User: Which surface of L-fucose mutarotase does this nanobody cover?

Target: MLKGIHPAISPDLLKILAEMGHGDELVLSDAHFPAHQLHHKVVRADGISINSLLTGITPLFEFDTYTEAPLIMMQAVEGDSLDPAVEQSYLQTIKSAVGNVPKLARMDRFAFYERAKQAYAVVITGETAKYGNIIIKKGVTPVK

Starting nanobody: EVQLVESGGGLVQAGGSLRLSCVASGIDVEDYALAWYRQPPGNERDWVATIMKRLTFYADSVKGRFTVSRDNAKNTLYLQMNSLEPEDTATYYCWDYKHKIWGQGTLVTVSS

Modelled complex:
């Protein structure tokens, strides 16, 4: 356990976060997401919520500013609806850490799955919120 | 260039069956999320089914009646449609989510 590293961040996840370059994407998936089918690099965060991970990640992670939306979530499928509280809670967590809210886009479920295959890694979590998956895109970390 | 070409549509009586084909070129069908959509006369395109890796997904209106599958050797996506109803009358399209490419469609007419 390291000073300044949130307890939700495993050594494997910390390695992933450090390895990611400008424009690389990380999927934080709910517990039902087919991570192992879609991606070769899966980090498990069983029993950990996406808000807990975002709390730990956001102090370490610069969001990309060269893209229209560094945050991507999944649209509800036909005949289903979104719980707006899920998105609001994620954005509030990010805002609390970095002081602003990066742009967020919604994407069709299967387009989201295709995007996830191209990600640097997938973190499968214990998140149970329906449509609670989020992709985050890494920017350039300022050095002073 | 990615191309998708649908075939197998036609006229069928209610309760009947048809199998639609979507032949792909420029991609391998096993590598991408591919879907069937349908456009009933005078309406918007509705999602029907998607296949990705070993996963299949269906709209509620077709669950238990339609089956999406693929033949990787023939580079072809299939839609098996059973227990057809007049409400299934539509032009059926295949779709590639990665390359954002539609086929030209095949018409299915289900008579009562």
């Amino acid at each position: 356990m390291l000073k300044g590293i949130h307890p939700a961040i495993s050594p494997d996840l910390l390695k992933i976060l450090a390895e990611m370059g400008h424009g690389d994407e990380l999927v934080l998936s709910d517990a039902h997401f087919p991570a192992h089918q879609l991606h070769h690099k899966v980090v498990r965060a069983d029993g950990i919520s996406i808000n807990s991970l975002l709390t730990g990640i956001t102090p370490l992670f610069e969001f990309d500013t060269y893209t229209e939306a560094p945050l991507i979530m999944m649209q509800a499928v036909e005949g289903d609806s979104l719980d707006p509280a899920v998105e609001q809670s994620y954005l509030q967590t990010i805002k609390s850490a970095v002081g602003n809210v990066p742009k967020l886009a919604r994407m069709d479920r299967f387009a989201f799955y295709e995007r996830a295959k191209q990600a640097y890694a997938v973190v499968i979590t214990g998140e149970t919120a329906k449509y609670g998956n989020i992709i985050i895109k890494k920017g350039v970390t300022p050095v002073k | 260039e990615v191309q998708l070409v649908e075939s197998g549509g036609g006229l069928v009586q209610a309760g009947g069956s048809l199998r639609l084909s979507c032949v792909a070129s420029g991609i391998d069908v096993e590598d991408y999320a591919l879907a069937w959509y349908r456009q009933p006369p005078g309406n918007e395109r509705d999602w029907v089914a998607t296949i990705m890796k070993r996963l299949t997904f269906y709209a509620d209106s077709v669950k238990g009646r339609f089956t999406v599958s693929r033949d990787n050797a023939k580079n072809t996506l299939y839609l098996q449609m059973n227990s057809l109803e007049p409400e299934d009358t539509a032009t059926y399209y295949c779709w590639d989510y990665k390359h954002k490419i539609w086929g030209q469609g095949t018409l299915v007419t289900v008579s009562s």

Reply: It covers a largely helical patch, with target F110, Y113, E114 and K117 beside P34, Q37 and L38. Numbering is sequential along each chain, with no antibody scheme. Every structure and every effect on binding described here is computed, not measured.

User: With the starting nanobody as the working design, what does F57I do?

Reply: It comes out far behind in the prediction. Binder F57, in CDR2, rests against target R109, F110 and Y113, while the candidate has no reliable pose. Isoleucine branches next to the backbone and may fit this spot poorly.

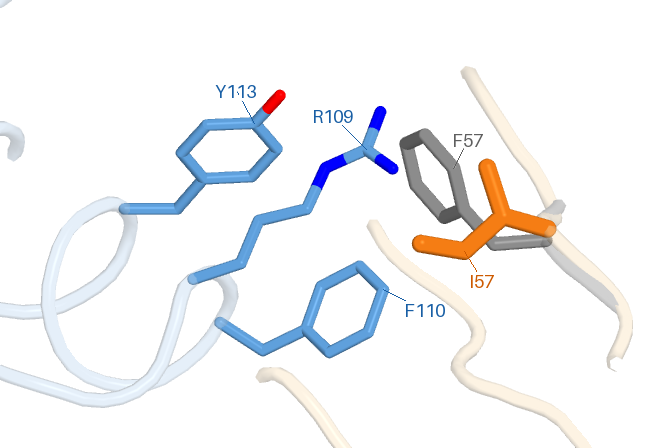
F57I is overlaid on the working design's pose, with the old side chain gray, the new one orange and target R109, F110 and Y113 blue. Dashes in these pictures mark polar contacts in a single prediction; the text follows the consensus of the predictions, so the two can differ.

User: And T50L+L55V+F57K+Y97F?

Reply: This ranks far worse. Binder T50, F57 and Y97 all touch target F110, and binder L55 meets target P34 and Q37. The new contacts are uncertain. A charged lysine may suit that nonpolar ring poorly, but no edit is isolated.

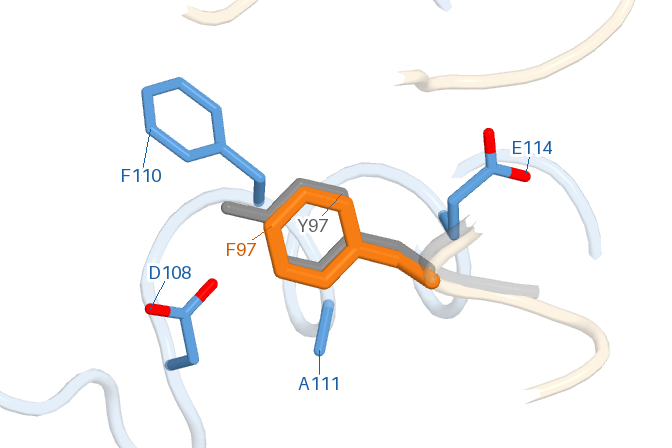
Y97F is overlaid on the working design's pose near target F110, A111 and E114.

User: What about D31E+Y32S+L55P+F57W?

Reply: The predicted effect is strongly negative. In CDR1, D31 has a backbone hydrogen bond with target K117, and Y32 leans on target E114. The candidate cannot be placed confidently, though proline might distort CDR2 and tryptophan might crowd target F110.

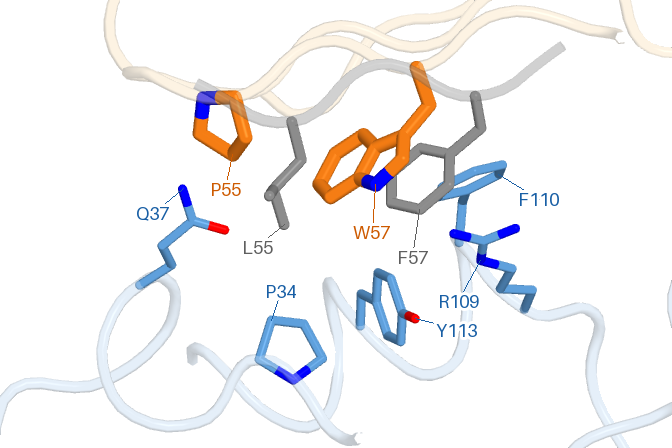
F57W+L55P is shown with target P34, Q37, R109, F110 and Y113.

User: How does D31Y+F57L+Y97T+K98L fare?

Reply: It underperforms badly in silico. In CDR3, Y97 covers target F110 and A111, and K98 lies against target E114. Losing a ring and a positive charge there could matter, but without a dependable pose, blame cannot be divided among the edits.

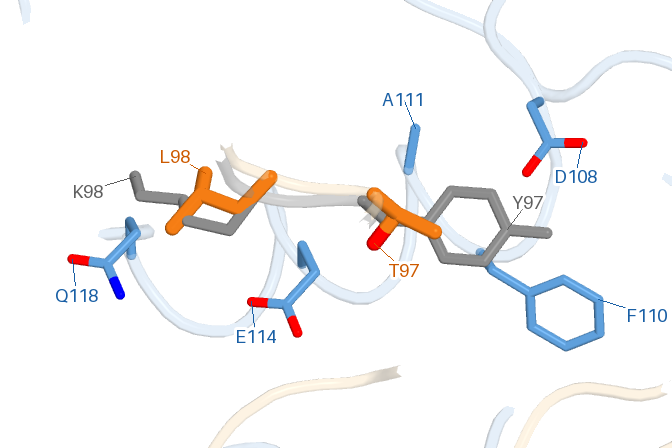
Y97T+K98L is laid onto the working design's pose beside target F110, A111 and E114.

User: What happens with F57N?

Reply: It is expected to hurt considerably. Where the asparagine sits is unclear, but a small polar amide is probably a poor substitute for nonpolar contact with the rings of target F110 and Y113.

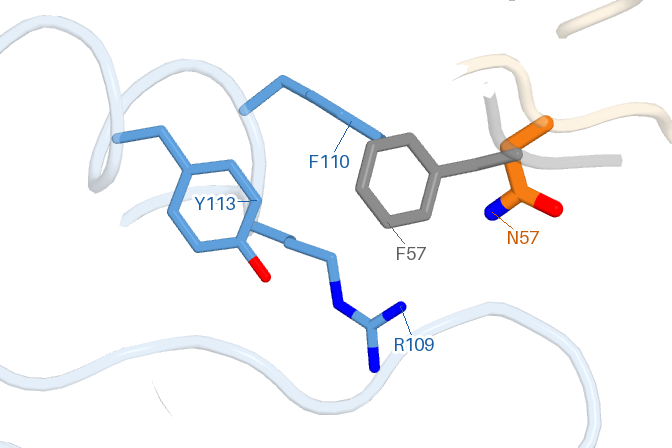
F57N appears with target R109, F110 and Y113.

User: And L55Y?

Reply: The candidate ranks much worse. Binder L55, in CDR2, nestles against target P34 and Q37. No trustworthy pose emerges with tyrosine, whose longer, rigid side chain may not fit there.

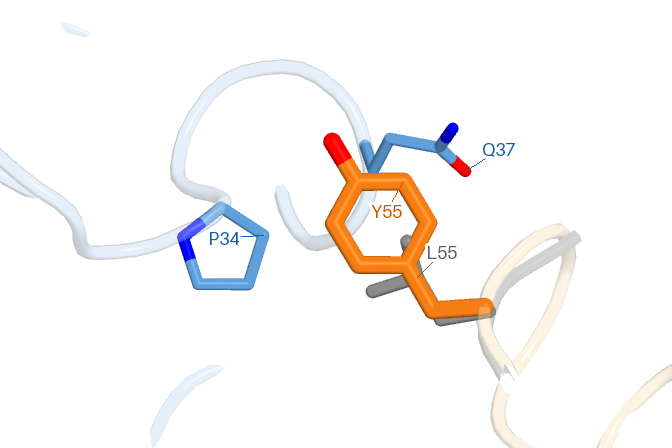
L55Y is superimposed on the working design's pose by target P34 and Q37.

User: What does D31N+Y32D+A33V+Y97G do?

Reply: It falls far behind in the prediction. Binder A33, in CDR1, touches target E114 and forms a backbone hydrogen bond with it. The new arrangement is unresolved. Valine could crowd that bond, aspartate could repel the glutamate, and glycine removes the ring that meets target F110.

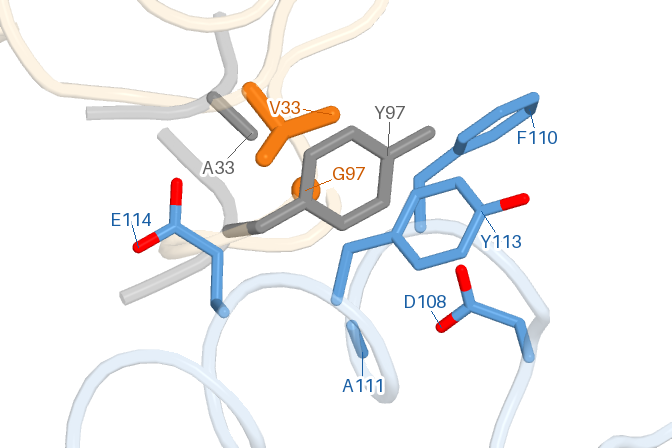
A33V+Y97G is shown with target F110, A111, Y113 and E114.

User: How about Y32E?

Reply: Its predicted effect is negative. Binder Y32 lies against target E114, so a glutamate here may bring like charges together. That remains an inference, since the candidate's placement is uncertain.

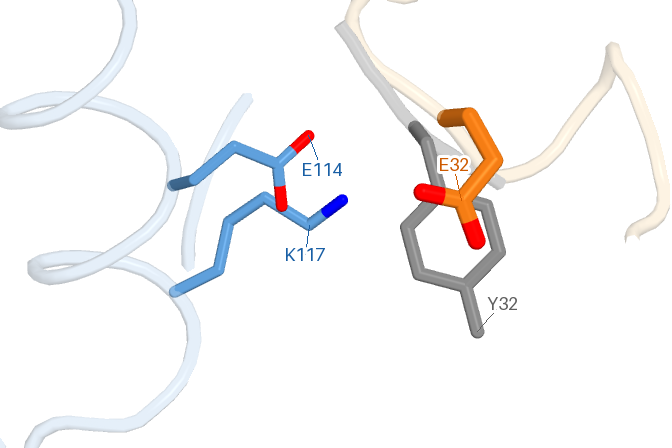
Y32E is overlaid on the working design's pose near target E114 and K117.

User: And A33G+K53Y+F57L+K100E?

Reply: This comes out far ahead in the prediction and becomes the working design, with all four edits kept. In CDR2, K53 only grazes target Q37 and L38, whereas Y53 lies along Q37, L38, H39 and H40. A broad ring plausibly suits that stretch better than a flexible, charged chain.

Binder G33 keeps the backbone hydrogen bond to target E114 but loses alanine's packing. Binder L57 retains only target F110 among the former partners of that position, and CDR3 position 100 has no lasting contact before or after.

Elsewhere, binder D31 gains a backbone hydrogen bond to target Q118, binder Y32 shifts from target E114 to Q118, and binder M52 replaces T50 against target F110. Framework D46 also no longer sits near the like charge of target E78. The tyrosine is a tempting explanation, but the gain belongs to the set.

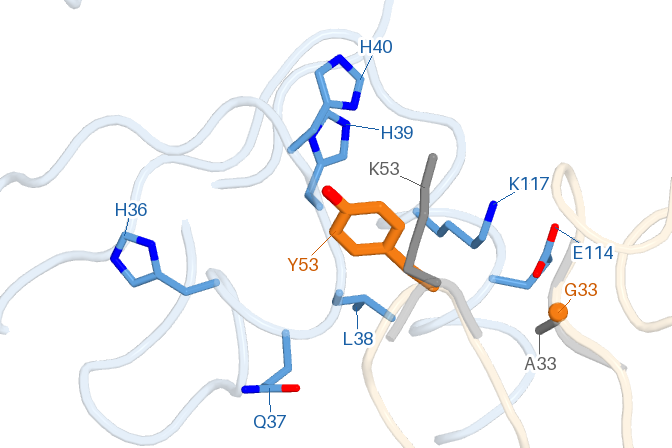
K53Y+A33G is shown with the old binder laid onto the new pose, near target Q37, L38, H39, H40 and E114.

User: What does Y53R do from there?

Reply: It ranks far worse than the new working design. Binder Y53 spans target Q37 through H40, and arginine yields no reliable pose. This single edit suggests that the patch prefers an aromatic ring to a long cation.

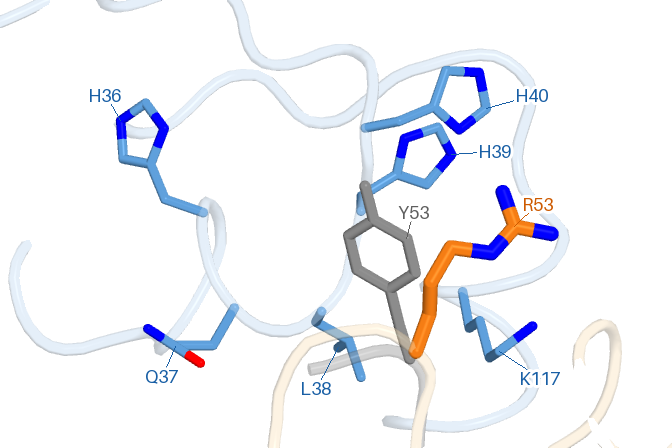
Y53R is laid onto the working design's pose beside target Q37, L38, H39 and H40.

User: What about G33D+L55F+L57M+K98S?

Reply: It is expected to hurt greatly. Binder L55 now touches target P34, Q37 and Y113, binder L57 meets target F110, and binder G33 and K98 engage target E114. The new contacts are unknown, but adding an acid while removing a lysine near that glutamate looks unfavorable.

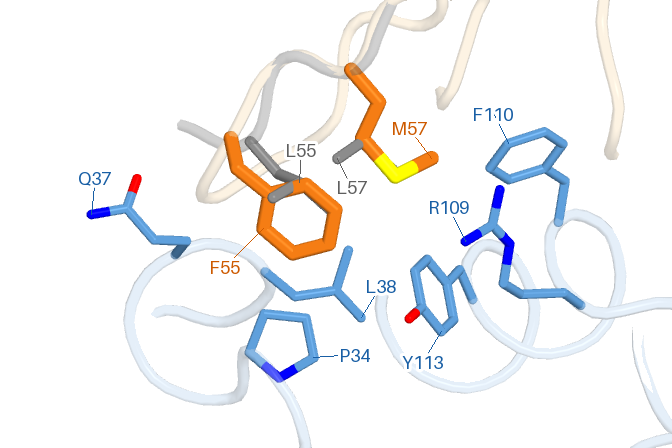
L55F+L57M is overlaid on the working design's pose near target P34, Q37, F110 and Y113.

User: And D31F+Y32W+L55F+Y97N?

Reply: In silico, it underperforms by a wide margin. Binder D31 and Y32 engage target Q118, and binder L55 shares a backbone-to-backbone hydrogen bond with target Q37. Larger rings might disturb both sites, while asparagine may cover target F110 less well. No dependable pose separates these possibilities.

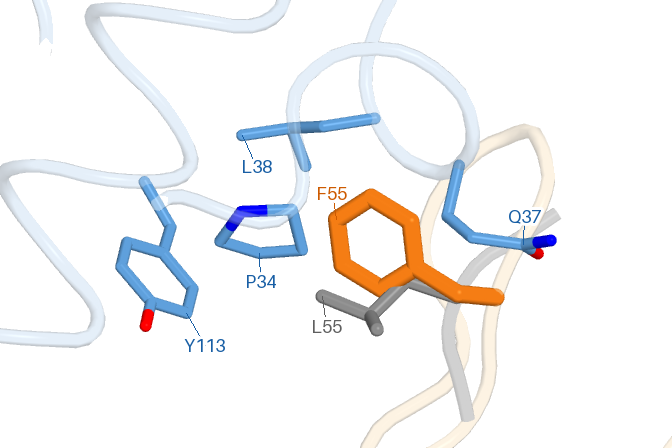
L55F is superimposed on the working design's pose by target P34, Q37, L38 and Y113.

User: How does R54M fare?

Reply: The predicted effect is large and negative. Binder R54, in CDR2, rests on target Q37, and their backbones share a hydrogen bond. Methionine could in principle keep that bond, and the candidate's pose is uncertain, so the contacts do not explain the loss.

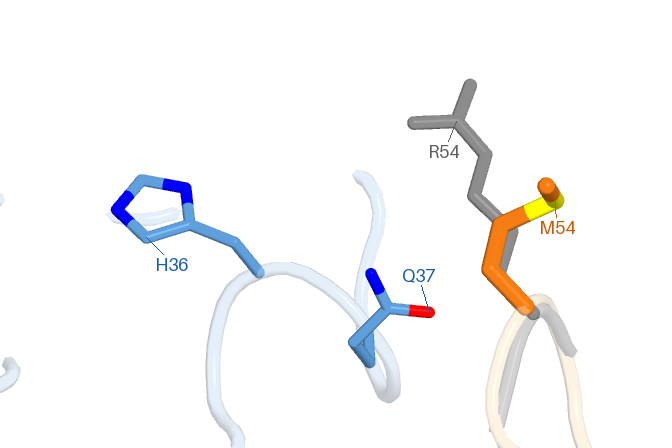
R54M is laid onto the working design's pose beside target H36 and Q37.

User: What happens with Y97V?

Reply: It comes out far behind in the prediction. Binder Y97 reaches both target F110 and E114. Valine cannot be placed with confidence, but it is probably too short to bridge them.

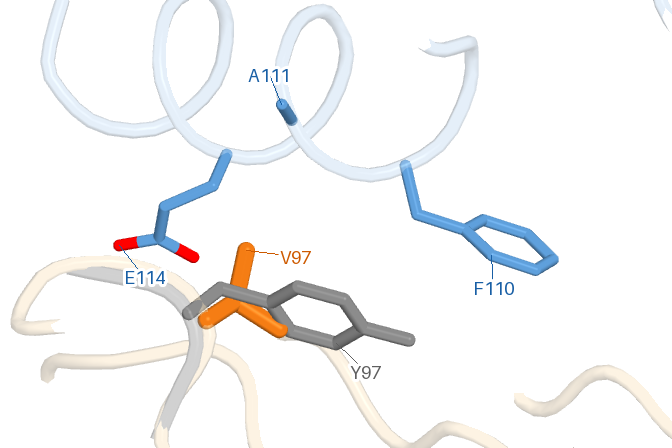
Y97V is overlaid on the working design's pose near target F110, A111 and E114.

User: And D31T+G33R+L55N+Y97I?

Reply: This candidate ranks much worse. Binder G33 lies close enough to target E114 for a backbone hydrogen bond, perhaps leaving no room for arginine. Asparagine also replaces the nonpolar side chain facing target P34 and Y113. With no settled pose, any of the edits could contribute.

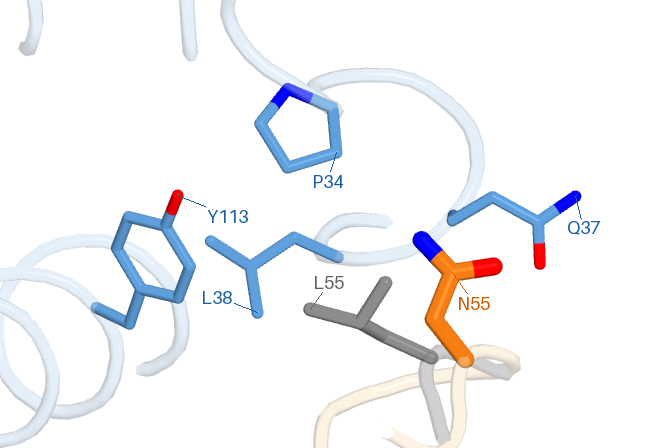
L55N is superimposed on the working design's pose by target P34, Q37, L38 and Y113.

User: What about G33S+M52S+Y53R+Y97F?

Reply: These edits are expected to hurt substantially. Binder M52, in CDR2, sits among target L38, F110, Y113 and E114, a space serine would probably underfill. The new geometry is unclear, and Y53R already ranks far worse alone, so the other edits cannot be judged.

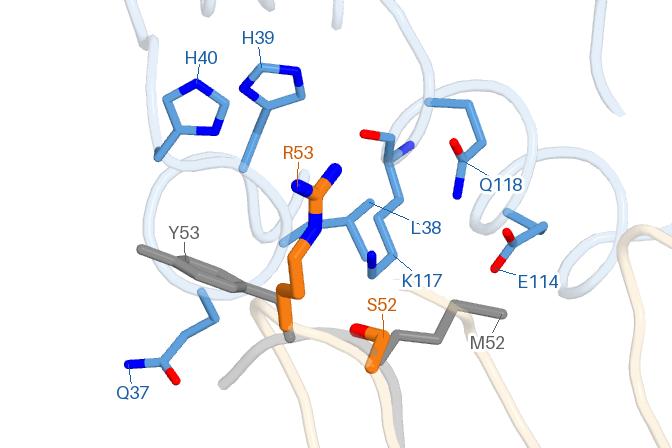
M52S+Y53R is laid onto the working design's pose beside target L38, H39, H40 and E114.

User: How about Y53K+L55G+L57F+K98E?

Reply: It underperforms heavily in silico. Binder positions 53 and 57 revert to their starting residues, glycine removes the side chain against target P34, and glutamate replaces the lysine beside target E114. Lost packing and charge repulsion are plausible, though no reliable pose confirms either.

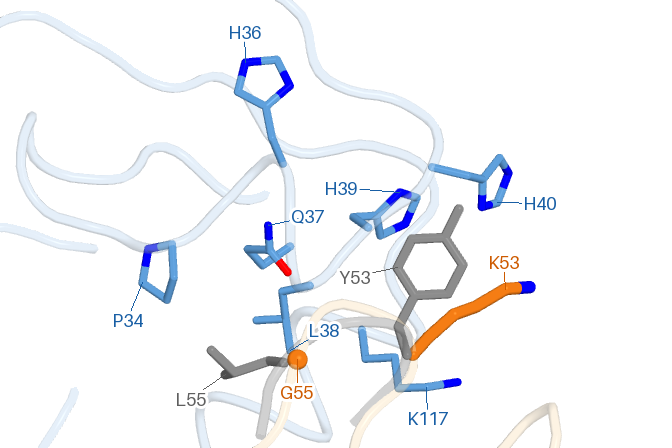
Y53K+L55G is overlaid on the working design's pose near target P34, Q37, L38, H39 and H40.

User: And M52I?

Reply: It ranks better and is carried into the working design. Like methionine, binder I52 touches target L38, Y113 and E114, but it trades F110 for K117. Binder Y53 also gains target K117, and binder L55 gains target L38. The compact, branched side chain may let CDR2 settle more snugly.

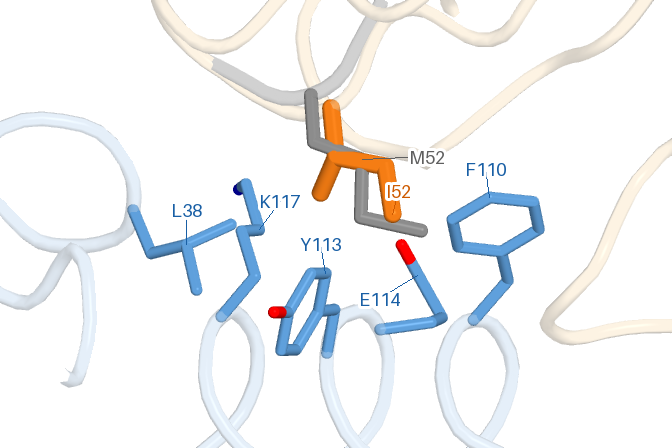
M52I is shown with target L38, F110, Y113, E114 and K117.

User: Which design is best overall?

Reply: The one carrying A33G+M52I+K53Y+F57L+K100E comes out far ahead of the start in the prediction, with a confidently modelled interface.

Its sequence: EVQLVESGGGLVQAGGSLRLSCVASGIDVEDYGLAWYRQPPGNERDWVATIIYRLTLYADSVKGRFTVSRDNAKNTLYLQMNSLEPEDTATYYCWDYKHEIWGQGTLVTVSS

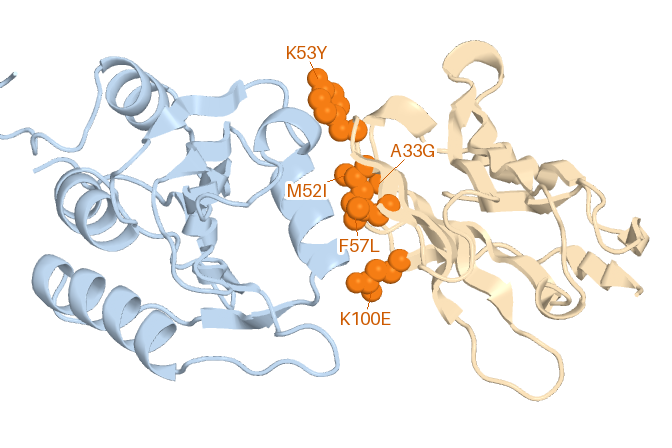
The whole final complex shows the target in pale blue and the binder in pale orange, with side chains that differ from the start as orange spheres.

User: What does this target want from a binder?

Reply: The predictions favor a closely fitted, largely nonpolar CDR2. That means isoleucine at binder position 52 against target L38 and Y113, tyrosine at 53 along target Q37 through H40, and leucine at 55 against target P34. They also favor keeping binder R54, which, like L55, pairs its backbone with that of target Q37.

Target F110 is surrounded by binder W47, L57 and Y97. Leucine at 57 is supported only in combination, as is glycine at 33. Binder D31 and G33 supply backbone hydrogen bonds along target E114, K117 and Q118, and binder K98 sits against the glutamate.

The single edits argue against isoleucine or asparagine at binder position 57, tyrosine at 55, arginine at 53, methionine at 54, valine at 97 and glutamate at 32. Substitutions seen only in losing combinations remain individually unjudged.